# Reading a nanobody interface with a BrnT family toxin

The target was a BrnT family toxin from Nostocales: MLESVNGFDWDKGNSAKCWNRVSKEEIEYLFQQSGVLIAPDIKHSQDEDRYLAIGISSQQKYIFVAFTLRNKQDEILIRPISARYMRDTEVQKYGQNFPKT

The starting binder was a 115-residue nanobody: QVQLVESGGGLVQAGGSLRLSCAASGFTFSIFNVYWYRQAPGKEREWVAAILAIGGRTEYADSVKGRFTISRDNAKNTVYLQMNSLKPEDTAVYYCYVFNGDNYWGQGTQVTVSA

A model of the two together, with the target as the first chain:
């Protein structure tokens, strides 16, 4: 079976931390957008590989999500660790790195 | 580190088909969206197609919908662009692209469609 990203890994360890700031629905929407920017989070990748995701919510606000991956039965799941809305100055810095369509 | 290498370009008659490949290495391929862009002589680079990591969802520029199909094989770290019903206006250098903390482009592969 080919490895693919097939969803999200939510449990009590990460859900309240994330959903208090950005809803589950908006976090999941972010990863389904063709414009999402992903980068390695080398500063926080001591015990496991961590990544950063940046993109636009369904409400036209930029979201920053730190996440890691979980392997389950030949599937890759995205495990969000923290999520927040971005300030305008951060948006300008990252919004210029993606080639325009 | 991050490398993208396109192949499969060439000369083809209008109405013909080509399949482009983009071989990726140096990163966790399966979690990144992959894009095809193209650039015709004297024009700006334009987006052609995207394939998302989650669910393999695909998106296309209006100019290629119904003719081009993007796909990925995560086991081979490869993305494909199947181009059917080619037109002279599809003549361009085709590039694959990934954002992984920075912009990464392949070297490009030339597609030439003769009338």
């Amino acid at each position: 079976m080919l490895e693919s990203v097939n969803g999200f890994d939510w449990d009590k360890g990460n859900s309240a931390k994330c959903w208090n700031r950005v809803s589950k629905e908006e976090i999941e929407y972010l990863f389904q957008q063709s414009g999402v920017l992903i980068a390695p989070d080398i500063k926080h990748s001591q015990d496991e590989d961590r990544y950063l995701a940046i993109g636009i919510s369904s409400q036209q606000k930029y979201i920053f999500v730190a996440f890691t991956l979980r392997n389950k039965q030949d599937e890759i799941l995205i495990r969000p660790i923290s999520a927040r809305y971005m300030r305008d100055t951060e948006v300008q810095k990252y919004g210029q790195n993606f080639p325009k369509t | 580190q991050v490398q993208l290498v396109e192949s499969g370009g060439g000369l083809v008659q209008a109405g013909g088909s080509l399949r482009l490949s983009c071989a990726a290495s140096g990163f966790t391929f399966s979690i990144f969206n992959v894009y095809w862009y193209r650039q015709a002589p004297g024009k700006e680079r334009e987006w052609v197609a995207a394939i998302l990591a989650i669910g393999g969802r695909t998106e296309y520029a209006d100019s290629v919908k119904g003719r081009f199909t993007i796909s990925r094989d995560n086991a081979k770290n490869t993305v494909y662009l199947q181009m059917n019903s080619l037109k002279p206006e599809d003549t361009a250098v085709y590039y694959c692209y990934v954002f992984n903390g920075d912009n990464y482009w392949g070297q490009g592969t030339q597609v030439t469609v003769s009338a």

All structures and binding effects here are model predictions, not experimental findings. Residues are numbered sequentially along each chain, not by an antibody scheme.

The site combined hydrophobic side chains with exposed backbone. The binder's CDR1 lay against target strand residues I38, Y51, F67 and L69, and hydrogen-bonded to the target loop at Q33 and S34. CDR2 met that loop, helical F31 and Q32, and V5 and F8 near the target's N-terminus. CDR3 ran beside target L37 and I38 and reached N97 and P99.

Each candidate was made from the best design so far, and its substitutions were carried forward only if predicted binding improved.

## CDR1 and CDR3 at target I38

Carrying F32L+G101P, the binder was predicted to attach less firmly. Binder F32 had rested against target I38, while binder G101 made a backbone hydrogen bond to that residue. The candidate could not be placed reliably. Proline lacks an amide hydrogen and restricts the backbone, so it may have disrupted that pairing.

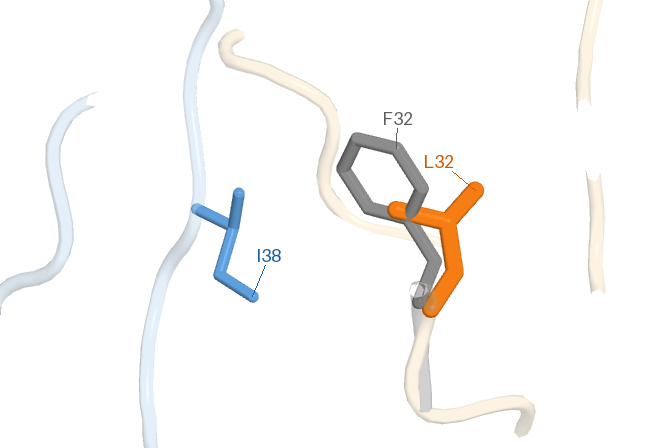
F32L overlaid on the earlier design's pose beside target I38, with the old side chain gray, the new one orange and the target blue. The close-ups each come from a single predicted structure, whose polar contacts are dashed; the text counts only contacts that most of the models share.

F32L+N100Y greatly improved predicted binding, and this became the best design so far. Binder L32 still touched target I38. Where binder N100 had only grazed target I38, A39 and P40, tyrosine lay against them and reached Y51, although binder T28 lost its hydrogen bond to that residue. The broad ring plausibly buried more of the strand. With F32L common to both candidates, G101P looked like the earlier liability.

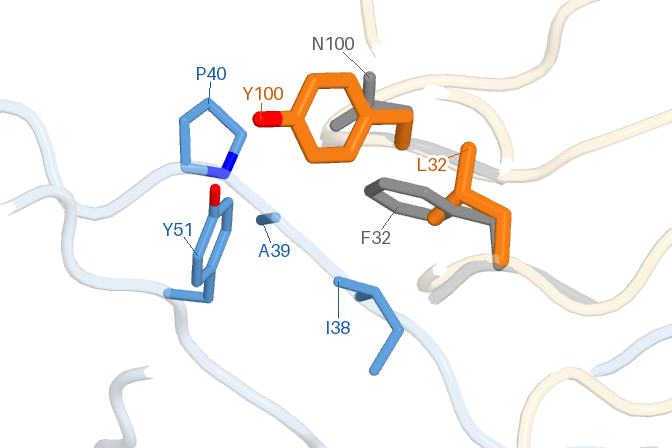
N100Y and F32L with target I38, A39, P40 and Y51.

## The hydrophobic patches and the loop beside them

For this binder, I31Y+L52A was predicted to hinder binding severely. Binder I31 had contacted target Y51 and L69, and binder L52 had covered target Q32 through S34. No dependable pose emerged. Tyrosine may have crowded one patch, or alanine left the other bare.

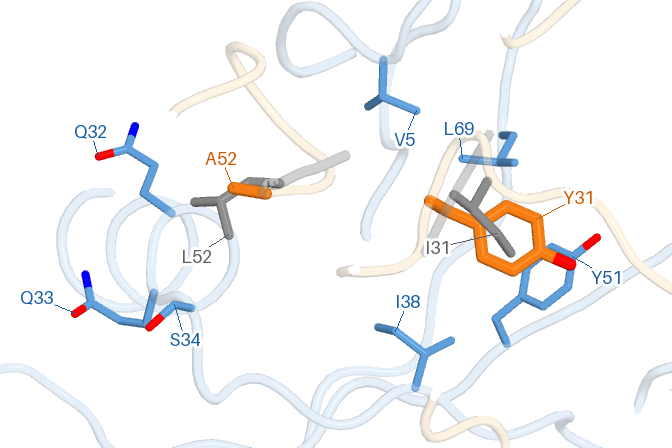
I31Y and L52A with target Q32, Q33, S34, Y51 and L69.

In mutant I54V+Y100F, computed binding was roughly preserved, and the pair was not kept. Binder residue 54 exchanged target V5, F8 and Q32 for F31. Binder F100 retained the tyrosine's contacts, suggesting that the ring mattered more there than the hydroxyl.

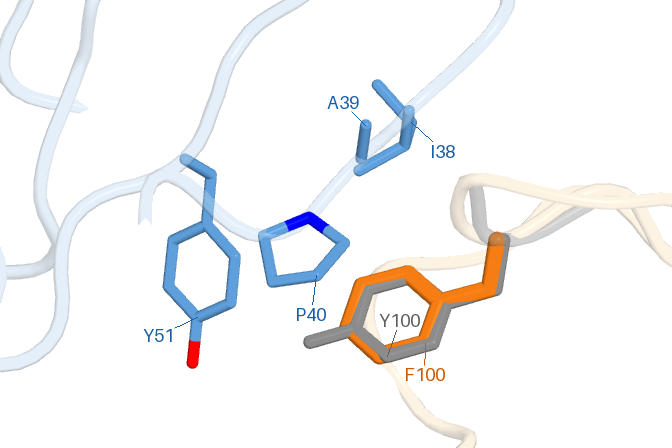
Y100F against target I38, A39, P40 and Y51.

With S30I+L52I, the binder was expected to attach more firmly, and both substitutions were kept. Binder S30 had skimmed target E3 and V5, whereas isoleucine settled against V5 and I76, a plausible match of nonpolar surfaces. Binder I52 held target Q32 and S34 but released Q33. Binder T28 also regained its hydrogen bond to target Y51, so the gain had several possible sources.

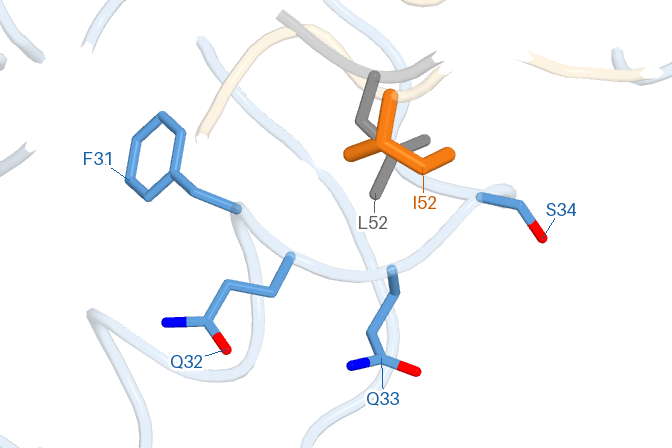
L52I beside target F31, Q32, Q33 and S34.

L32V+I54F improved modelled binding, making this the best design so far. Binder V32 maintained contact with target I38. Binder I54 had touched target F8, F31 and Q32; phenylalanine added V5, N6, G7 and I78. The larger ring seemed to fill the space between the target's N-terminal loop and helix, though its effect was not isolated.

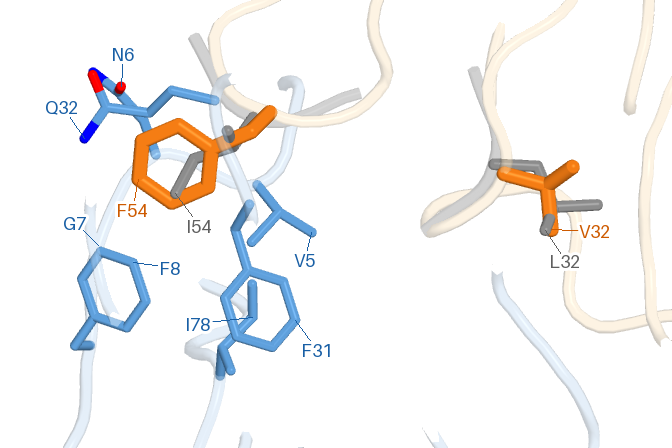
I54F and L32V with target V5 through F8, F31, Q32 and I78.

## CDR3 and its neighbors along the target strands

For this binder, F54V+Y100S hindered predicted binding. Binder V54 no longer reached target N6, G7 or Q32, and binder S100 scarcely met target I38 and P40, where tyrosine had rested. Each substitution removed a ring, and the lost coverage probably explained the decline.

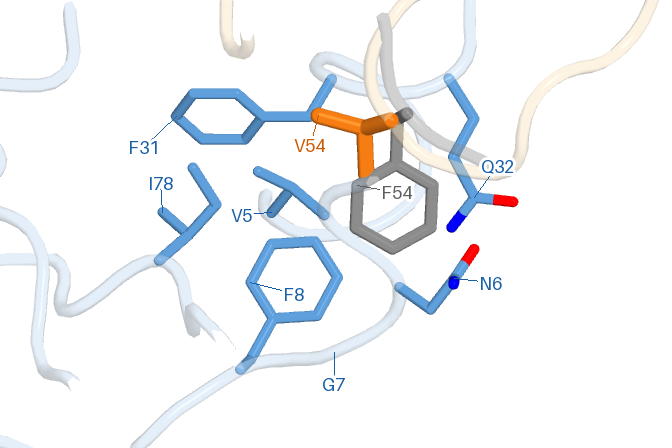
F54V with target V5 through F8, F31, Q32 and I78.

In mutant T28E+Y100P, computed binding was sharply diminished. Binder T28 had hydrogen-bonded to target Y51, and binder Y100 had covered target I38 and P40. The new pose was too uncertain to interpret. A longer, charged residue may have fitted poorly, while proline removed a ring and could have distorted CDR3.

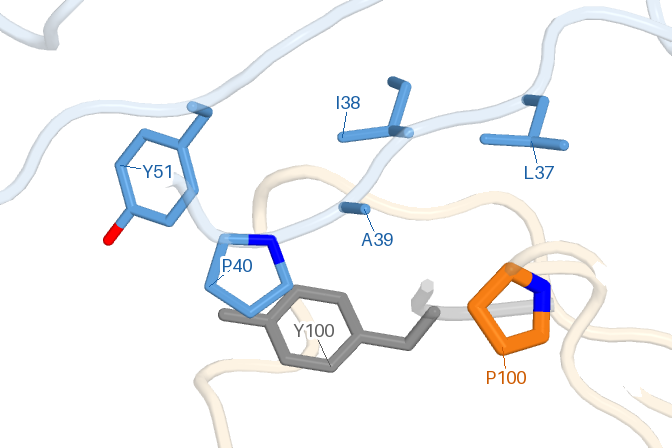
Y100P beside target L37 through P40 and Y51.

Carrying I31P+F99K, the binder was predicted to hold less firmly. Binder I31 had by now contacted target I38, Y51, F67 and L69; proline gave up I38, and nearby binder T28 lost its hydrogen bond. Binder K99 kept target L37 but traded N97 for F98. A reshaped CDR1 or a charge beside nonpolar residues could have been responsible.

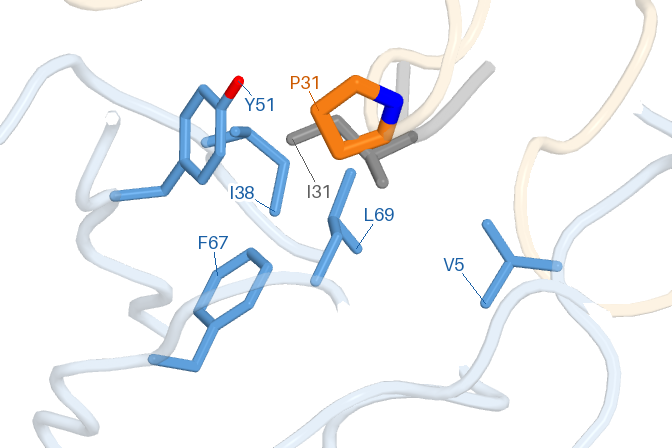
I31P with target V5, I38, Y51, F67 and L69.

## The target's S34 loop and surrounding surface

I31L+N33Y greatly impaired predicted binding. Binder L31 retained isoleucine's partners. Binder N33 had bonded to the backbone of target S34; tyrosine instead bonded to the backbone of F31 and Q33 and pressed against S34 and V36. Meanwhile, binder Y35 lost its own bond to target S34, and binder V32 left target I38. The new contacts apparently came at the neighbors' expense.

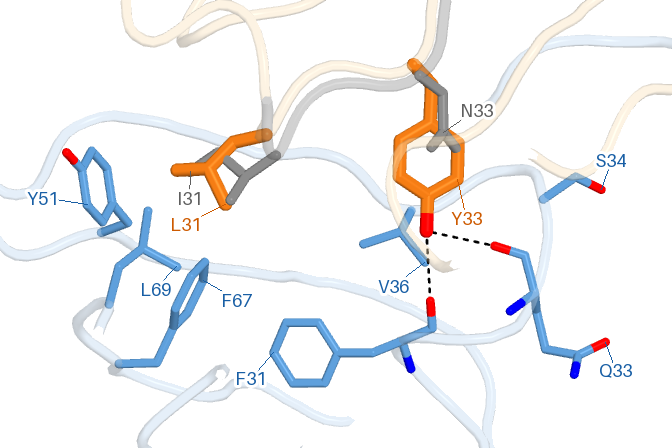
I31L and N33Y with target F31, Q33, S34, V36, Y51, F67 and L69.

For this binder, I52F+F99M was computed to hinder binding strongly. Binder residue 52 spread from target S34 onto Q32 and Q33, while binder N33 lost its hydrogen bond to that loop. Binder M99 abandoned target L37 and N97 for F98. Crowding at the loop and loss of the CDR3 ring were both plausible causes.

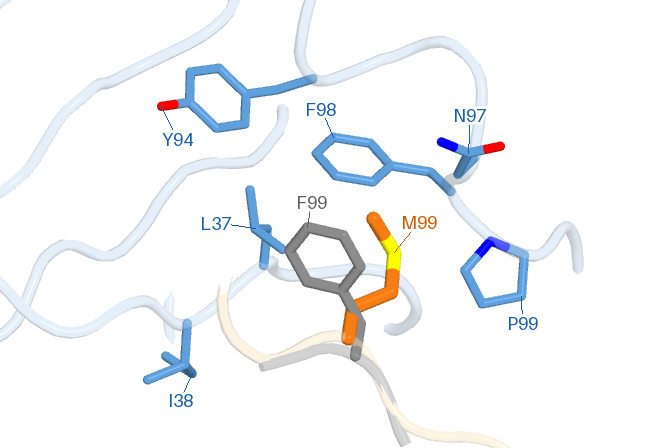
F99M with target L37, N97, F98 and P99.

## CDR1 around target Y51

In mutant I31M+Y100T, predicted binding fell steeply. Binder I31 had sat among target I38, Y51, F67 and L69, with binder Y100 over target I38 and P40. No trustworthy pose showed what replaced those contacts. Flexible methionine and short threonine may have matched these surfaces poorly.

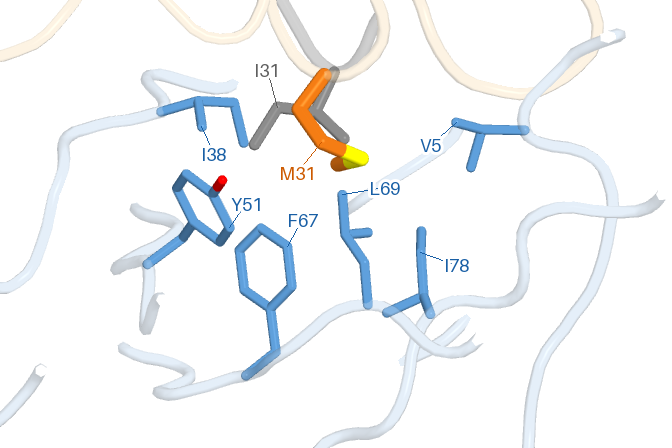
I31M among target I38, Y51, F67 and L69.

With T28D+G101S, the binder was expected to attach less firmly. Both positions kept their hydrogen bonds, to target Y51 and I38 respectively. However, binder D28 brought a negative charge close to target D49, and binder I31 lost target I38 and L69. Repulsion may have cost affinity in the model even with those bonds intact.

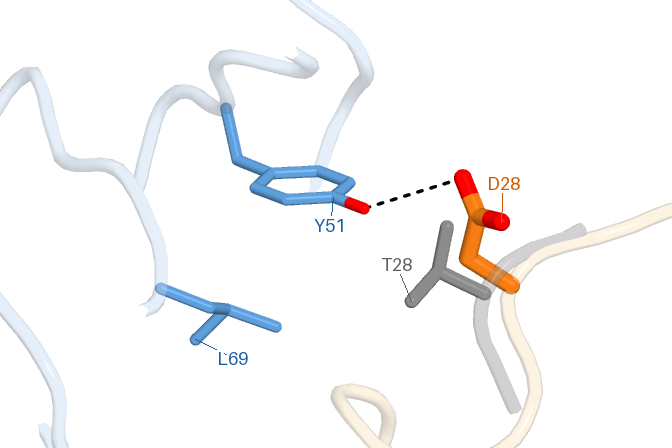
T28D beside target Y51 and L69.

I31M+F99V severely impaired modelled binding. Binder M31 kept target F67 and L69 but shifted from I38 and Y51 to V5 and I78. Binder V99 touched target L37 without reaching N97, and binder V32 also left target I38. Looser coverage of that strand probably contributed.

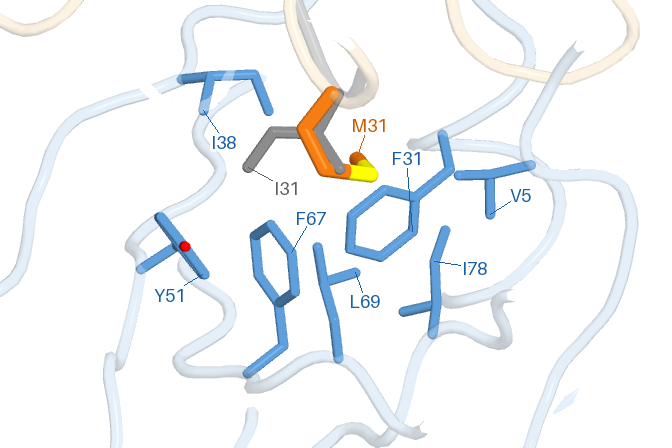
I31M with target V5, I38, Y51, F67, L69 and I78.

## CDR2 between the target's N-terminus and S34

For this binder, A53G+G55N was predicted to hinder binding. Binder residue 53 stayed at the fringe of the interface, and binder N55 preserved glycine's backbone hydrogen bond with target V5, so local contacts explained little. Farther away, binder T28 lost target Y51, hinting at a shifted pose.

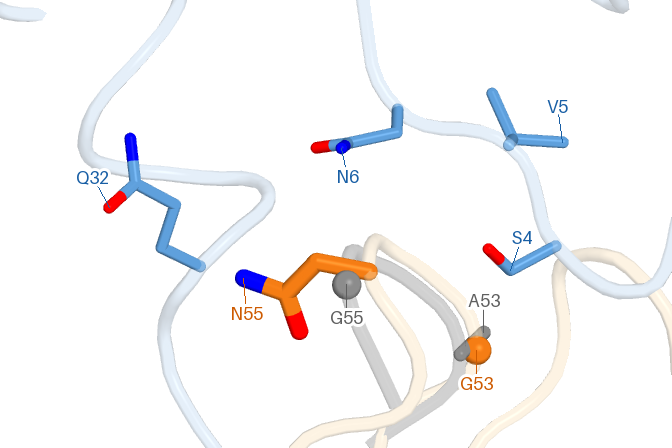
G55N and A53G near target S4, V5, N6 and Q32.

In mutant G55T+F99L, computed binding was greatly diminished. Binder T55 touched target Q32 but forfeited the backbone bond to V5. Binder L99 retained target L37 and lost N97. Branched threonine may have resisted a backbone shape that glycine adopted easily, while leucine offered less surface than phenylalanine.

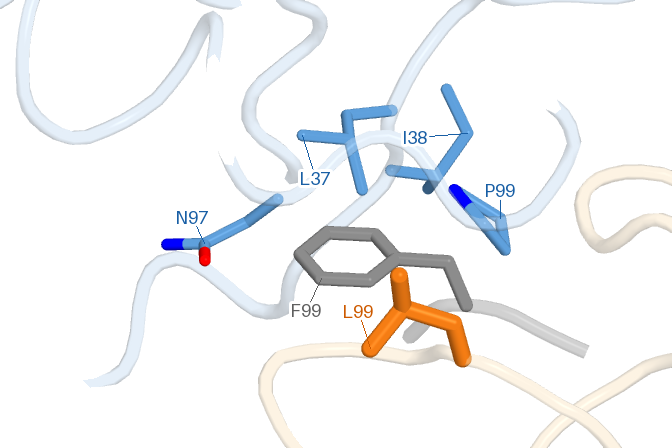
F99L with target L37, I38, N97 and P99.

Carrying I52L+Y100D, the binder was predicted to attach far less firmly. Binder L52 extended from target S34 to Q32 and Q33, and binder N33 lost its hydrogen bond. Binder D100 hardly reached target I38 and P40. Leucine had served at position 52 in earlier designs, so replacing a ring with a charge over nonpolar surface seemed the larger problem.

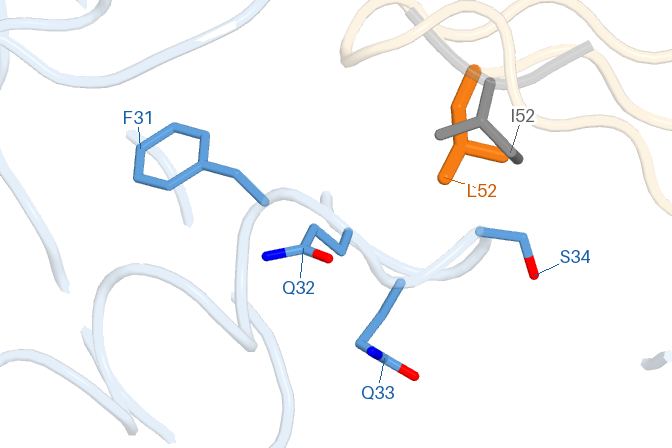
I52L beside target F31, Q32, Q33 and S34.

N33Y+G55L greatly impaired predicted binding. Binder Y33 again exchanged the backbone bond to target S34 for bonds to F31 and Q33. Binder L55 lost the bond to target V5 and made only glancing contact. As before, tyrosine's added contacts did not rescue the candidate, although either substitution could have done the damage.

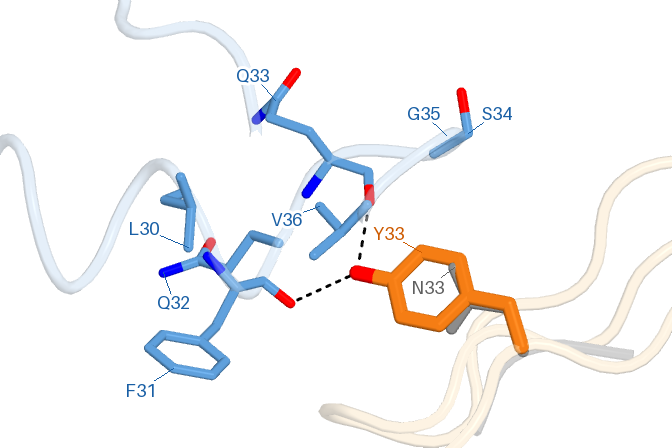
N33Y with target L30 through V36.

For this binder, I30K+G55P hindered modelled binding. Binder I30 had leaned on target L2 and V5, whereas lysine met I76. Binder P55 merely brushed target Q32 and lacked the bond to V5. Both substitutions thus removed contacts with the target's N-terminal segment, a likely reason for the decline.

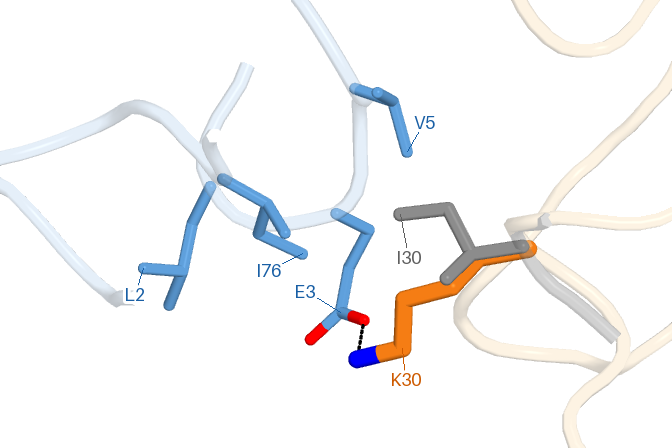
I30K near target L2, E3, V5 and I76.

## What the target wants from a binder

The best design overall carried S30I+F32V+L52I+I54F+N100Y. It was predicted to bind far better than the starting nanobody, and its interface was modelled with confidence.

Its sequence was: QVQLVESGGGLVQAGGSLRLSCAASGFTFIIVNVYWYRQAPGKEREWVAAIIAFGGRTEYADSVKGRFTISRDNAKNTVYLQMNSLKPEDTAVYYCYVFYGDNYWGQGTQVTVSA

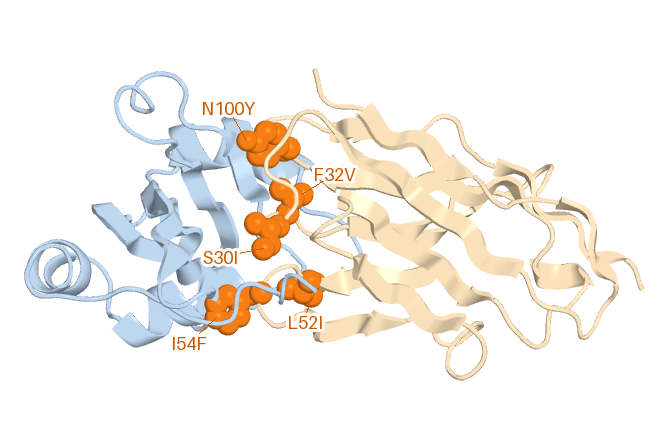
The final complex, with the target pale blue, the binder pale orange and side chains that differ from the start as orange spheres.

The predictions favored aromatic rings at binder position 54, between target V5, F8, F31 and I78, and at position 100, over target I38 and P40, where phenylalanine appeared able to replace tyrosine. They also favored keeping binder F99 against target L37 and N97. Branched hydrophobic residues suited the rest: binder I30 at the target's N-terminus, binder I31 and V32 on the strands, and binder I52 beside target S34.

Around these, the predictions favored preserving hydrogen bonds from binder T28 to target Y51, and from binder N33 and Y35 to the backbone of target S34. Glycine was preferred at binder positions 55 and 101, which paired with the backbone of target V5 and I38.

Candidates fared worse when they introduced proline into the contact loops, placed an acidic residue at binder position 28, put a ring at 31, 33 or 52, or removed one from 99 or 100. Because substitutions came in pairs, these preferences remain inferences. Together they favored covering the target's nonpolar patches without disturbing the hydrogen bonds beside them.